Client: My target is an AMP-dependent synthetase/ligase domain-containing protein from Pentapetalae: MILSGENVEPSVIEEAAMRSSLIQQIVVIGQDQRRLGAIIVPNREEVSLEAKKLMSSSSSIQETEAVKKILREELRKWTWDCSFQVNGPVLVVEEAFTVDNGLMTPTMKVKRDQVSSLYRHQIEELYK

My starting nanobody, numbered sequentially, is: EVQLVESGGGLVQAGGSLRLSCVASGIDVELAQLAWYRQPPGNERDWVATILGGGTSYADSVKGRFTVSRDNAKNTLYLQMNSLEPEDTATYYCWDDGNKIWGQGTLVTVSS

Modelled complex:
């Protein structure tokens, strides 16, 4: 993956982020961008519990924004020592990547190019 | 030659439902990345939904109301539109991302 003319190994960041109990799956995005972004499938139950706590302490935050804030903090926490940081947009998706839906290999690896293609329009909107 | 032909558009009252069809020739809808777009009167063409393999994605404005699907035996892409609103009024287009081909469009008018 190329970011501002430098090679980035997204799997290093993804493996670090997957140590979080809040992140089920992650795909690092940002090919030819200035900032790395991510597509995240959250562990919904765990993230929902954390989101409700945040919403209880702030009456102005909606659940979707609470979830994004929680996941950005988790990314920072688990990838702080990576050579590249995910400082760009985060897209939260509800449907897991599976062998059955064609987004994961039988060897349990997420198909980055297919996931990126499926969500291309949301990704483009977020990087505007 | 790749061709996409949309049908099923028409006049419907708000809250109603319609199913649009896109019959494909020259491609295999099972393998293609296909999408629905719409162009409201006087506006730009907006993305609605994409299907690729078993995966689907939707624009926020239609999520939960619209469903994209296909019938591989008929080589046809569908858009099921429920809970229609006047803001859904547009010409709907089928798009084949691989070949960069548009259909001719089908007009949907939602009256209040």
């Amino acid at each position: 993956m190329i970011l501002s003319g430098e090679n980035v190994e997204p799997s290093v960041i993804e493996e670090a982020a997957m140590r979080s109990s809040l992140i089920q799956q992650i795909v690092v995005i940002g090919q030819d961008q200035r900032r790395l972004g991510a597509i995240i499938v959250p562990n919904r139950e765990e993230v929902s519990l954390e989101a409700k706590k945040l919403m209880s302490s702030s009456s102005s935050i909606q659940e979707t924004e609470a979830v994004k804030k929680i996941l950005r903090e988790e990314l920072r926490k688990w990838t702080w020592d990576c050579s590249f940081q995910v400082n760009g947009p985060v897209l939260v998706v509800e449907e897991a990547f599976t062998v059955d839906n064609g987004l994961m290999t039988p060897t349990m690896k997420v198909k980055r190019d297919q996931v990126s293609s499926l969500y291309r329009h949301q990704i483009e909107e977020l990087y505007k | 030659e790749v061709q996409l032909v949309e049908s099923g558009g028409g006049l419907v009252q708000a809250g109603g439902s319609l199913r649009l069809s896109c019959v494909a020739s020259g491609i295999d809808v099972e393998l293609a990345q296909l999408a629905w777009y719409r162009q409201p009167p006087g506006n730009e063409r907006d993305w609605v939904a994409t299907i690729l393999g078993g995966g689907t994605s939707y624009a926020d404005s239609v999520k939960g109301r619209f469903t994209v699907s296909r019938d591989n035996a008929k080589n046809t892409l569908y858009l099921q539109m429920n809970s229609l609103e006047p803001e859904d009024t547009a010409t709907y287009y089928c798009w084949d991302d691989g070949n960069k081909i548009w259909g001719q469009g089908t007009l949907v008018t939602v009256s209040s």

Where does it sit?

Consultant: On the target's helical stretch from Q114 to Q122, beside a loop carrying N101, G102 and L103. All structures and binding outcomes here are computed estimates, and none has been measured.

Client: The first trial is S57M. In CDR2, S57 hydrogen-bonds to the target's L118 backbone and packs against L118 and Y119. What happens to affinity?

Consultant: Predicted affinity falls sharply, with no reliable placement of the binder. Methionine is longer and lacks the hydroxyl, which may explain it.

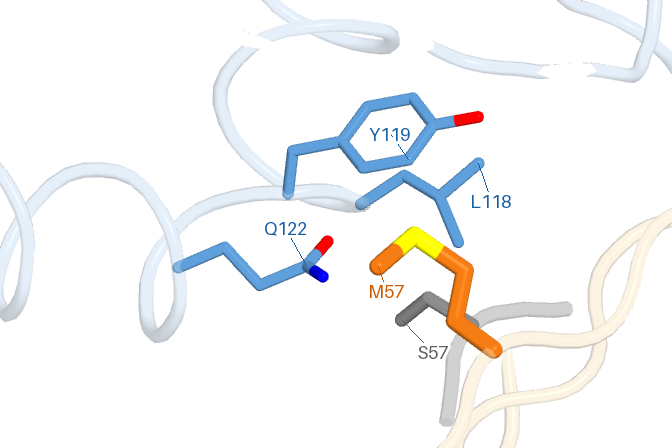
S57M near target L118, Y119 and Q122, with the old side chain gray, the new orange and the target blue. Each close-up shows one of several predicted models, with close polar atoms joined by dashes; the text counts only contacts that most of the models share.

Client: Before I order G54D+Y58H, does it hurt binding? These CDR2 residues only graze target N101 and Q122, respectively.

Consultant: Yes, predicted binding suffers badly, and the pose becomes uncertain. The loop may need glycine's flexibility, but either substitution could be responsible.

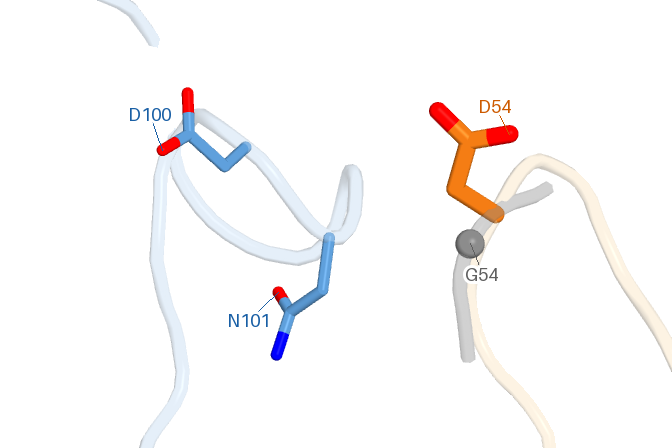
G54D near target D100 and N101.

Client: D97, in CDR3, forms a salt bridge with target R120. Would you expect D97Y to destabilise the complex?

Consultant: Yes, the model predicts a less stable complex, with no dependable pose. Tyrosine probably cannot replace the charge pairing.

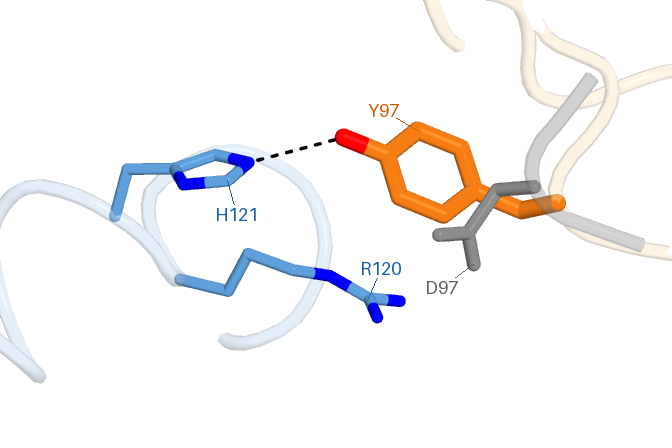
D97Y near target R120 and H121.

Client: V29, in CDR1, has no consistent target contact, while S57 touches target L118 and Y119. My colleague thinks V29L+S57D binds more poorly. Is that true?

Consultant: No, it is predicted to bind more strongly and becomes the best design so far. D57 trades the backbone bond for a hydrogen bond to target Q122, and the binder's L52 now packs against L118. L29 still makes no lasting contact, so aspartate seems the likelier cause, though the pair is not separated.

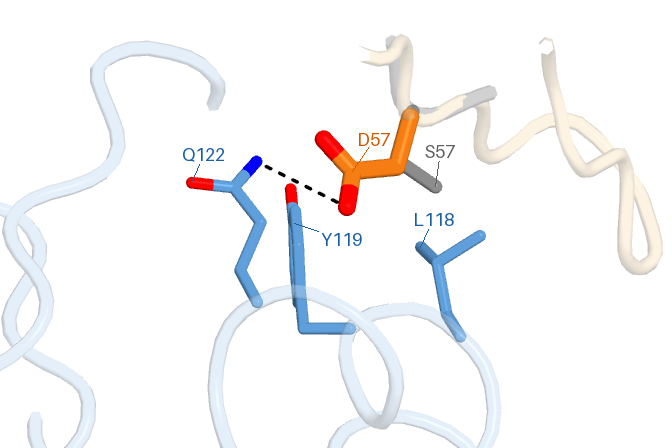
S57D near target L118, Y119 and Q122.

Client: Hypothetically, would G55H+D97E make it worse or better? G55, in CDR2, brushes target N101, L103 and L118, and D97 pairs with R120.

Consultant: Much worse, by prediction, with no trustworthy pose. Histidine may crowd the loop, or the longer glutamate may misplace the charge.

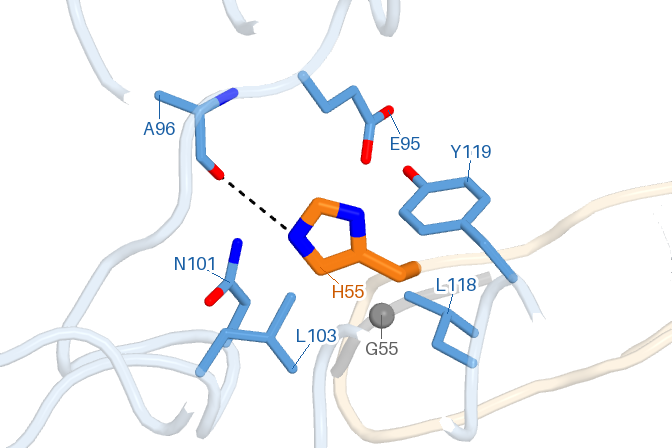
G55H near target E95, A96, N101, L103, L118 and Y119.

Client: D57 packs against target L118, Y119 and Q122 and hydrogen-bonds to Q122, which Y58 skims. Tag D57T+Y58E: better, worse or tie.

Consultant: Worse, by a wide predicted margin. T57 keeps the hydrogen bond, E58 still skims Q122, and the binder's Y37 gains packing against target H121. However, T57 no longer packs against Q122, nor L52 against L118. Those losses may matter, but neither substitution can be singled out.

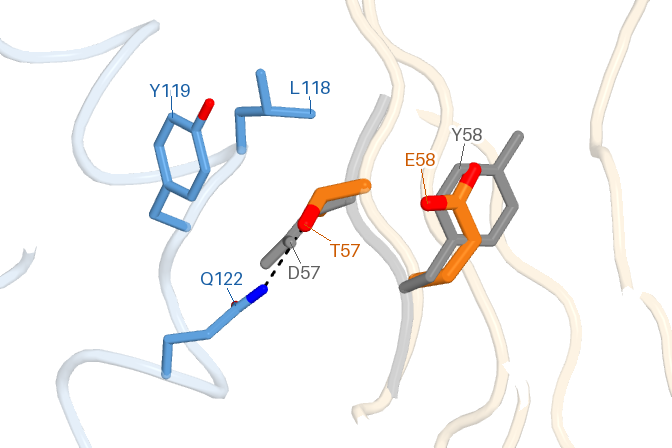
D57T+Y58E near target L118, Y119 and Q122.

Client: L52, in CDR2, rests against target Q114 and L118. What does L52F do to affinity?

Consultant: It lowers predicted affinity. The ring touches Q114 and S117 instead, apparently giving up a good hydrophobic match with L118.

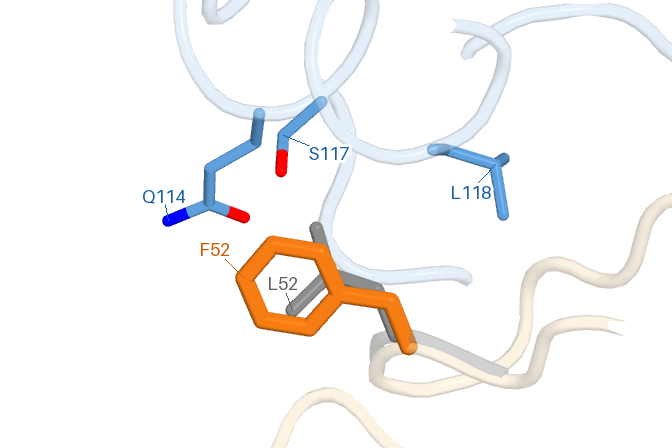
L52F near target Q114, S117 and L118.

Client: Before D57L goes on the order sheet, does it hurt? It replaces the aspartate lying against target L118, Y119 and Q122.

Consultant: Yes, modelled binding drops steeply, and no pose is convincing. Leucine cannot hydrogen-bond to Q122 and, like methionine, seems too nonpolar here.

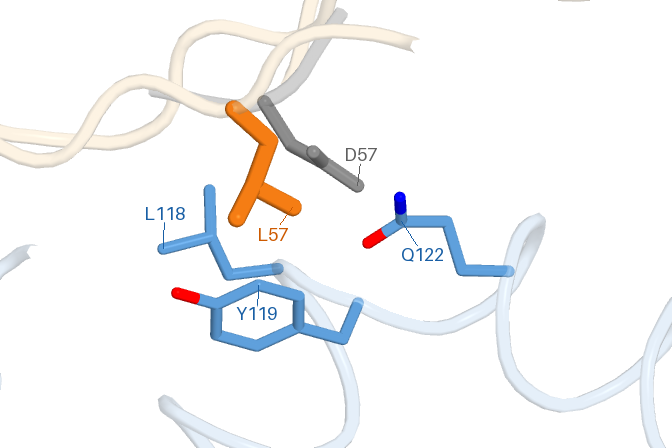
D57L near target L118, Y119 and Q122.

Client: T50, in CDR2, packs against target L118. Would T50Y destabilise the complex?

Consultant: Yes, the prediction is far poorer and the placement unreliable. There is probably no room for a ring where threonine fits.

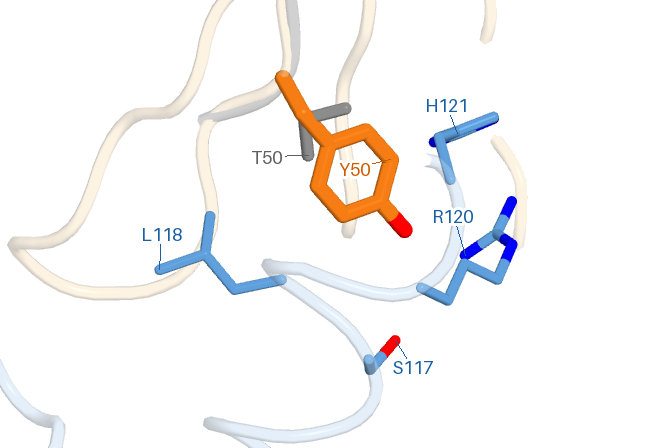
T50Y, overlaid on the earlier design's pose, near target S117, L118, R120 and H121.

Client: Q33, in CDR1, packs against target S117 and hydrogen-bonds to its side chain and backbone. Is my colleague right that Q33I binds more poorly?

Consultant: Yes, according to the predictions. I33 only grazes Q114 and S117, and the binder's L52 loses its packing on L118. Isoleucine's branch near the backbone may fit awkwardly.

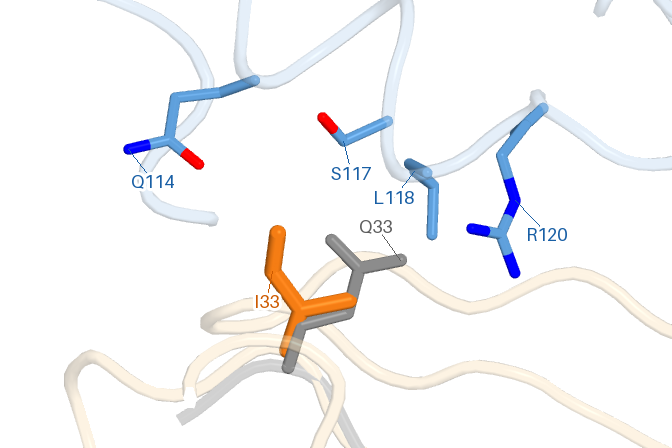
Q33I near target Q114, S117, L118 and R120.

Client: Hypothetically, would Q33L be worse or better? It replaces the same glutamine bonded to target S117.

Consultant: Better, as modelled, and it becomes the best design so far. L33 packs against S117 without hydrogen bonds. Since leucine branches farther out than isoleucine, shape appears to matter more than those bonds.

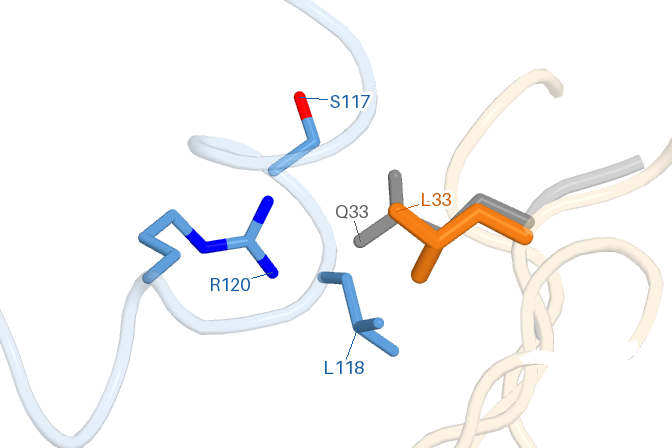
Q33L near target S117, L118 and R120.

Client: G55 lightly touches target N101, L103 and L118. Is G55S better, worse or a tie?

Consultant: Far worse in the model. S55 gains a hydrogen bond to N101, but the binder's G54 loses its backbone-to-backbone bond with that residue. Even a small side chain may distort this turn.

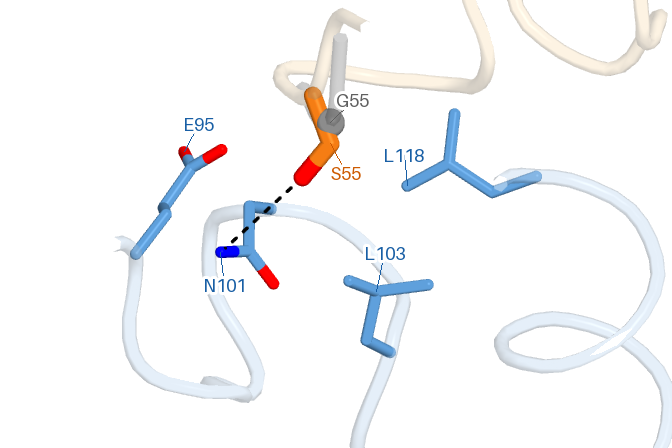
G55S near target E95, N101, L103 and L118.

Client: D57 now packs against target Y119 and Q122 and hydrogen-bonds to Q122. What does D57N do to affinity?

Consultant: Predicted affinity plunges. N57 keeps the Q122 bond and adds one to the L118 backbone, yet the binder's L52 comes off L118. The two side chains are similar in shape, so charge may matter, although the contacts show no charged partner.

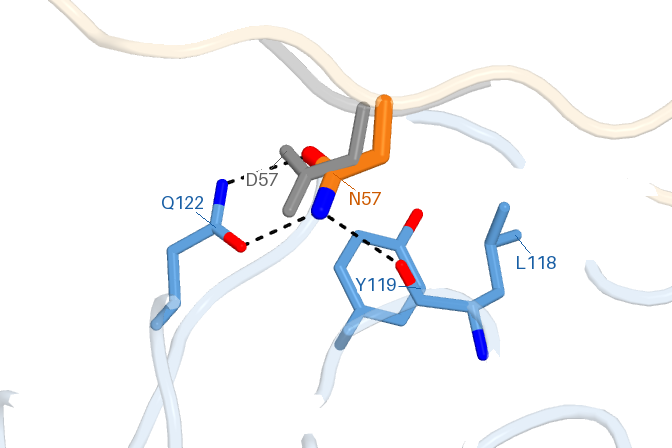
D57N near target L118, Y119 and Q122.

Client: G53, in CDR2, makes only faint contact with target N101. Before I order G53L, does it hurt binding?

Consultant: No, it is predicted to help and becomes the best design so far. L53 packs against target G102, probably covering surface that glycine cannot reach.

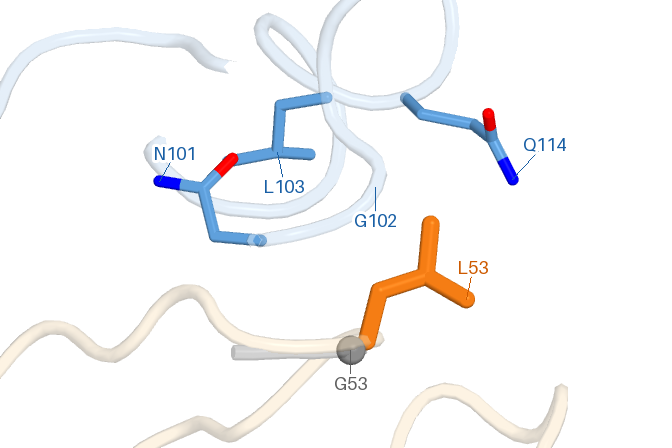
G53L near target N101, G102, L103 and Q114.

Client: Would you expect D97N, at the salt bridge with target R120, to destabilise the complex?

Consultant: Yes, predicted stability falls greatly, with no credible pose. Asparagine keeps the size but loses the charge, suggesting that the salt bridge is an anchor.

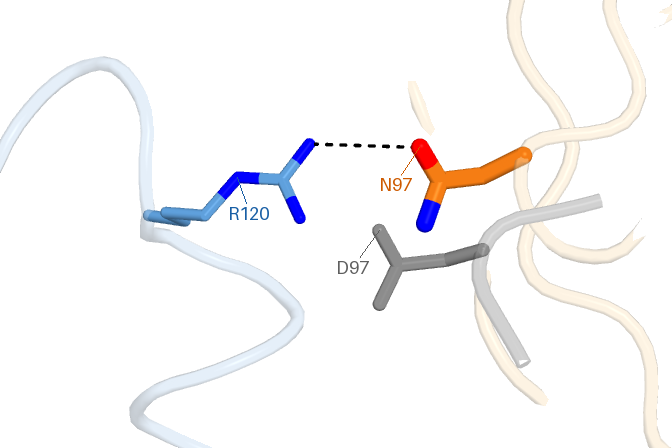
D97N near target R120.

Client: T56, in CDR2, just brushes target L118 and Y119. My colleague thinks T56F binds more poorly. What is your opinion?

Consultant: The predictions strongly agree, and the pose is uncertain. Such light contacts do not explain it, though a bulky ring might disturb the loop.

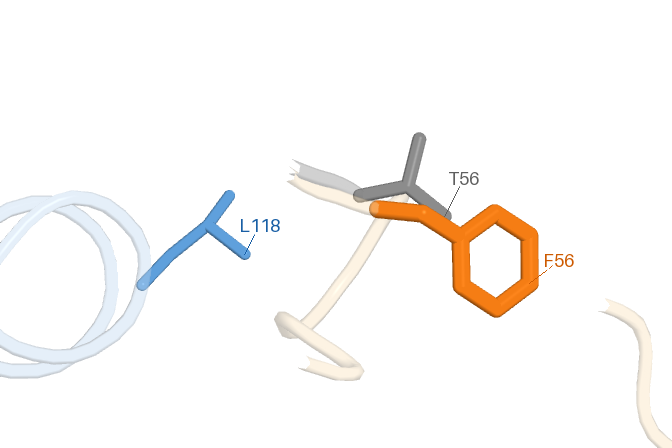
T56F, overlaid on the earlier design's pose, near target L118.

Client: Which design is best overall?

Consultant: The one carrying V29L+Q33L+G53L+S57D, which has a confidently modelled interface and is predicted to bind far better than the start: EVQLVESGGGLVQAGGSLRLSCVASGIDLELALLAWYRQPPGNERDWVATILLGGTDYADSVKGRFTVSRDNAKNTLYLQMNSLEPEDTATYYCWDDGNKIWGQGTLVTVSS

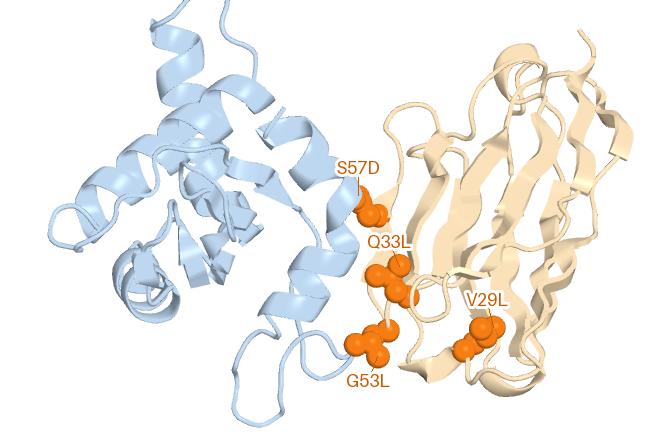
The final complex, with the target pale blue, the binder pale orange and the changed side chains as orange spheres.

Client: What does this target want from a binder?

Consultant: Along the target's helix, the predictions favor aspartate at binder position 97 for R120 and at 57 for Y119 and Q122. They favor leucine at 33 against S117, leucine at 52 against Q114 and L118, and a compact threonine at 50 against L118. Framework Y37 and W47 hydrogen-bond to target H121, though neither is varied here.

At the target's loop, they favor leucine at binder position 53 against G102, followed by glycines at 54 and 55, with the G54 backbone bonding to N101. The evidence for glycine is firmer at 55.

They disfavor aromatic rings at 50, 52 and 56, isoleucine at 33, and neutral replacements for either aspartate. An extra hydrogen bond is not enough when it comes with the loss of L52's packing or G54's backbone bond.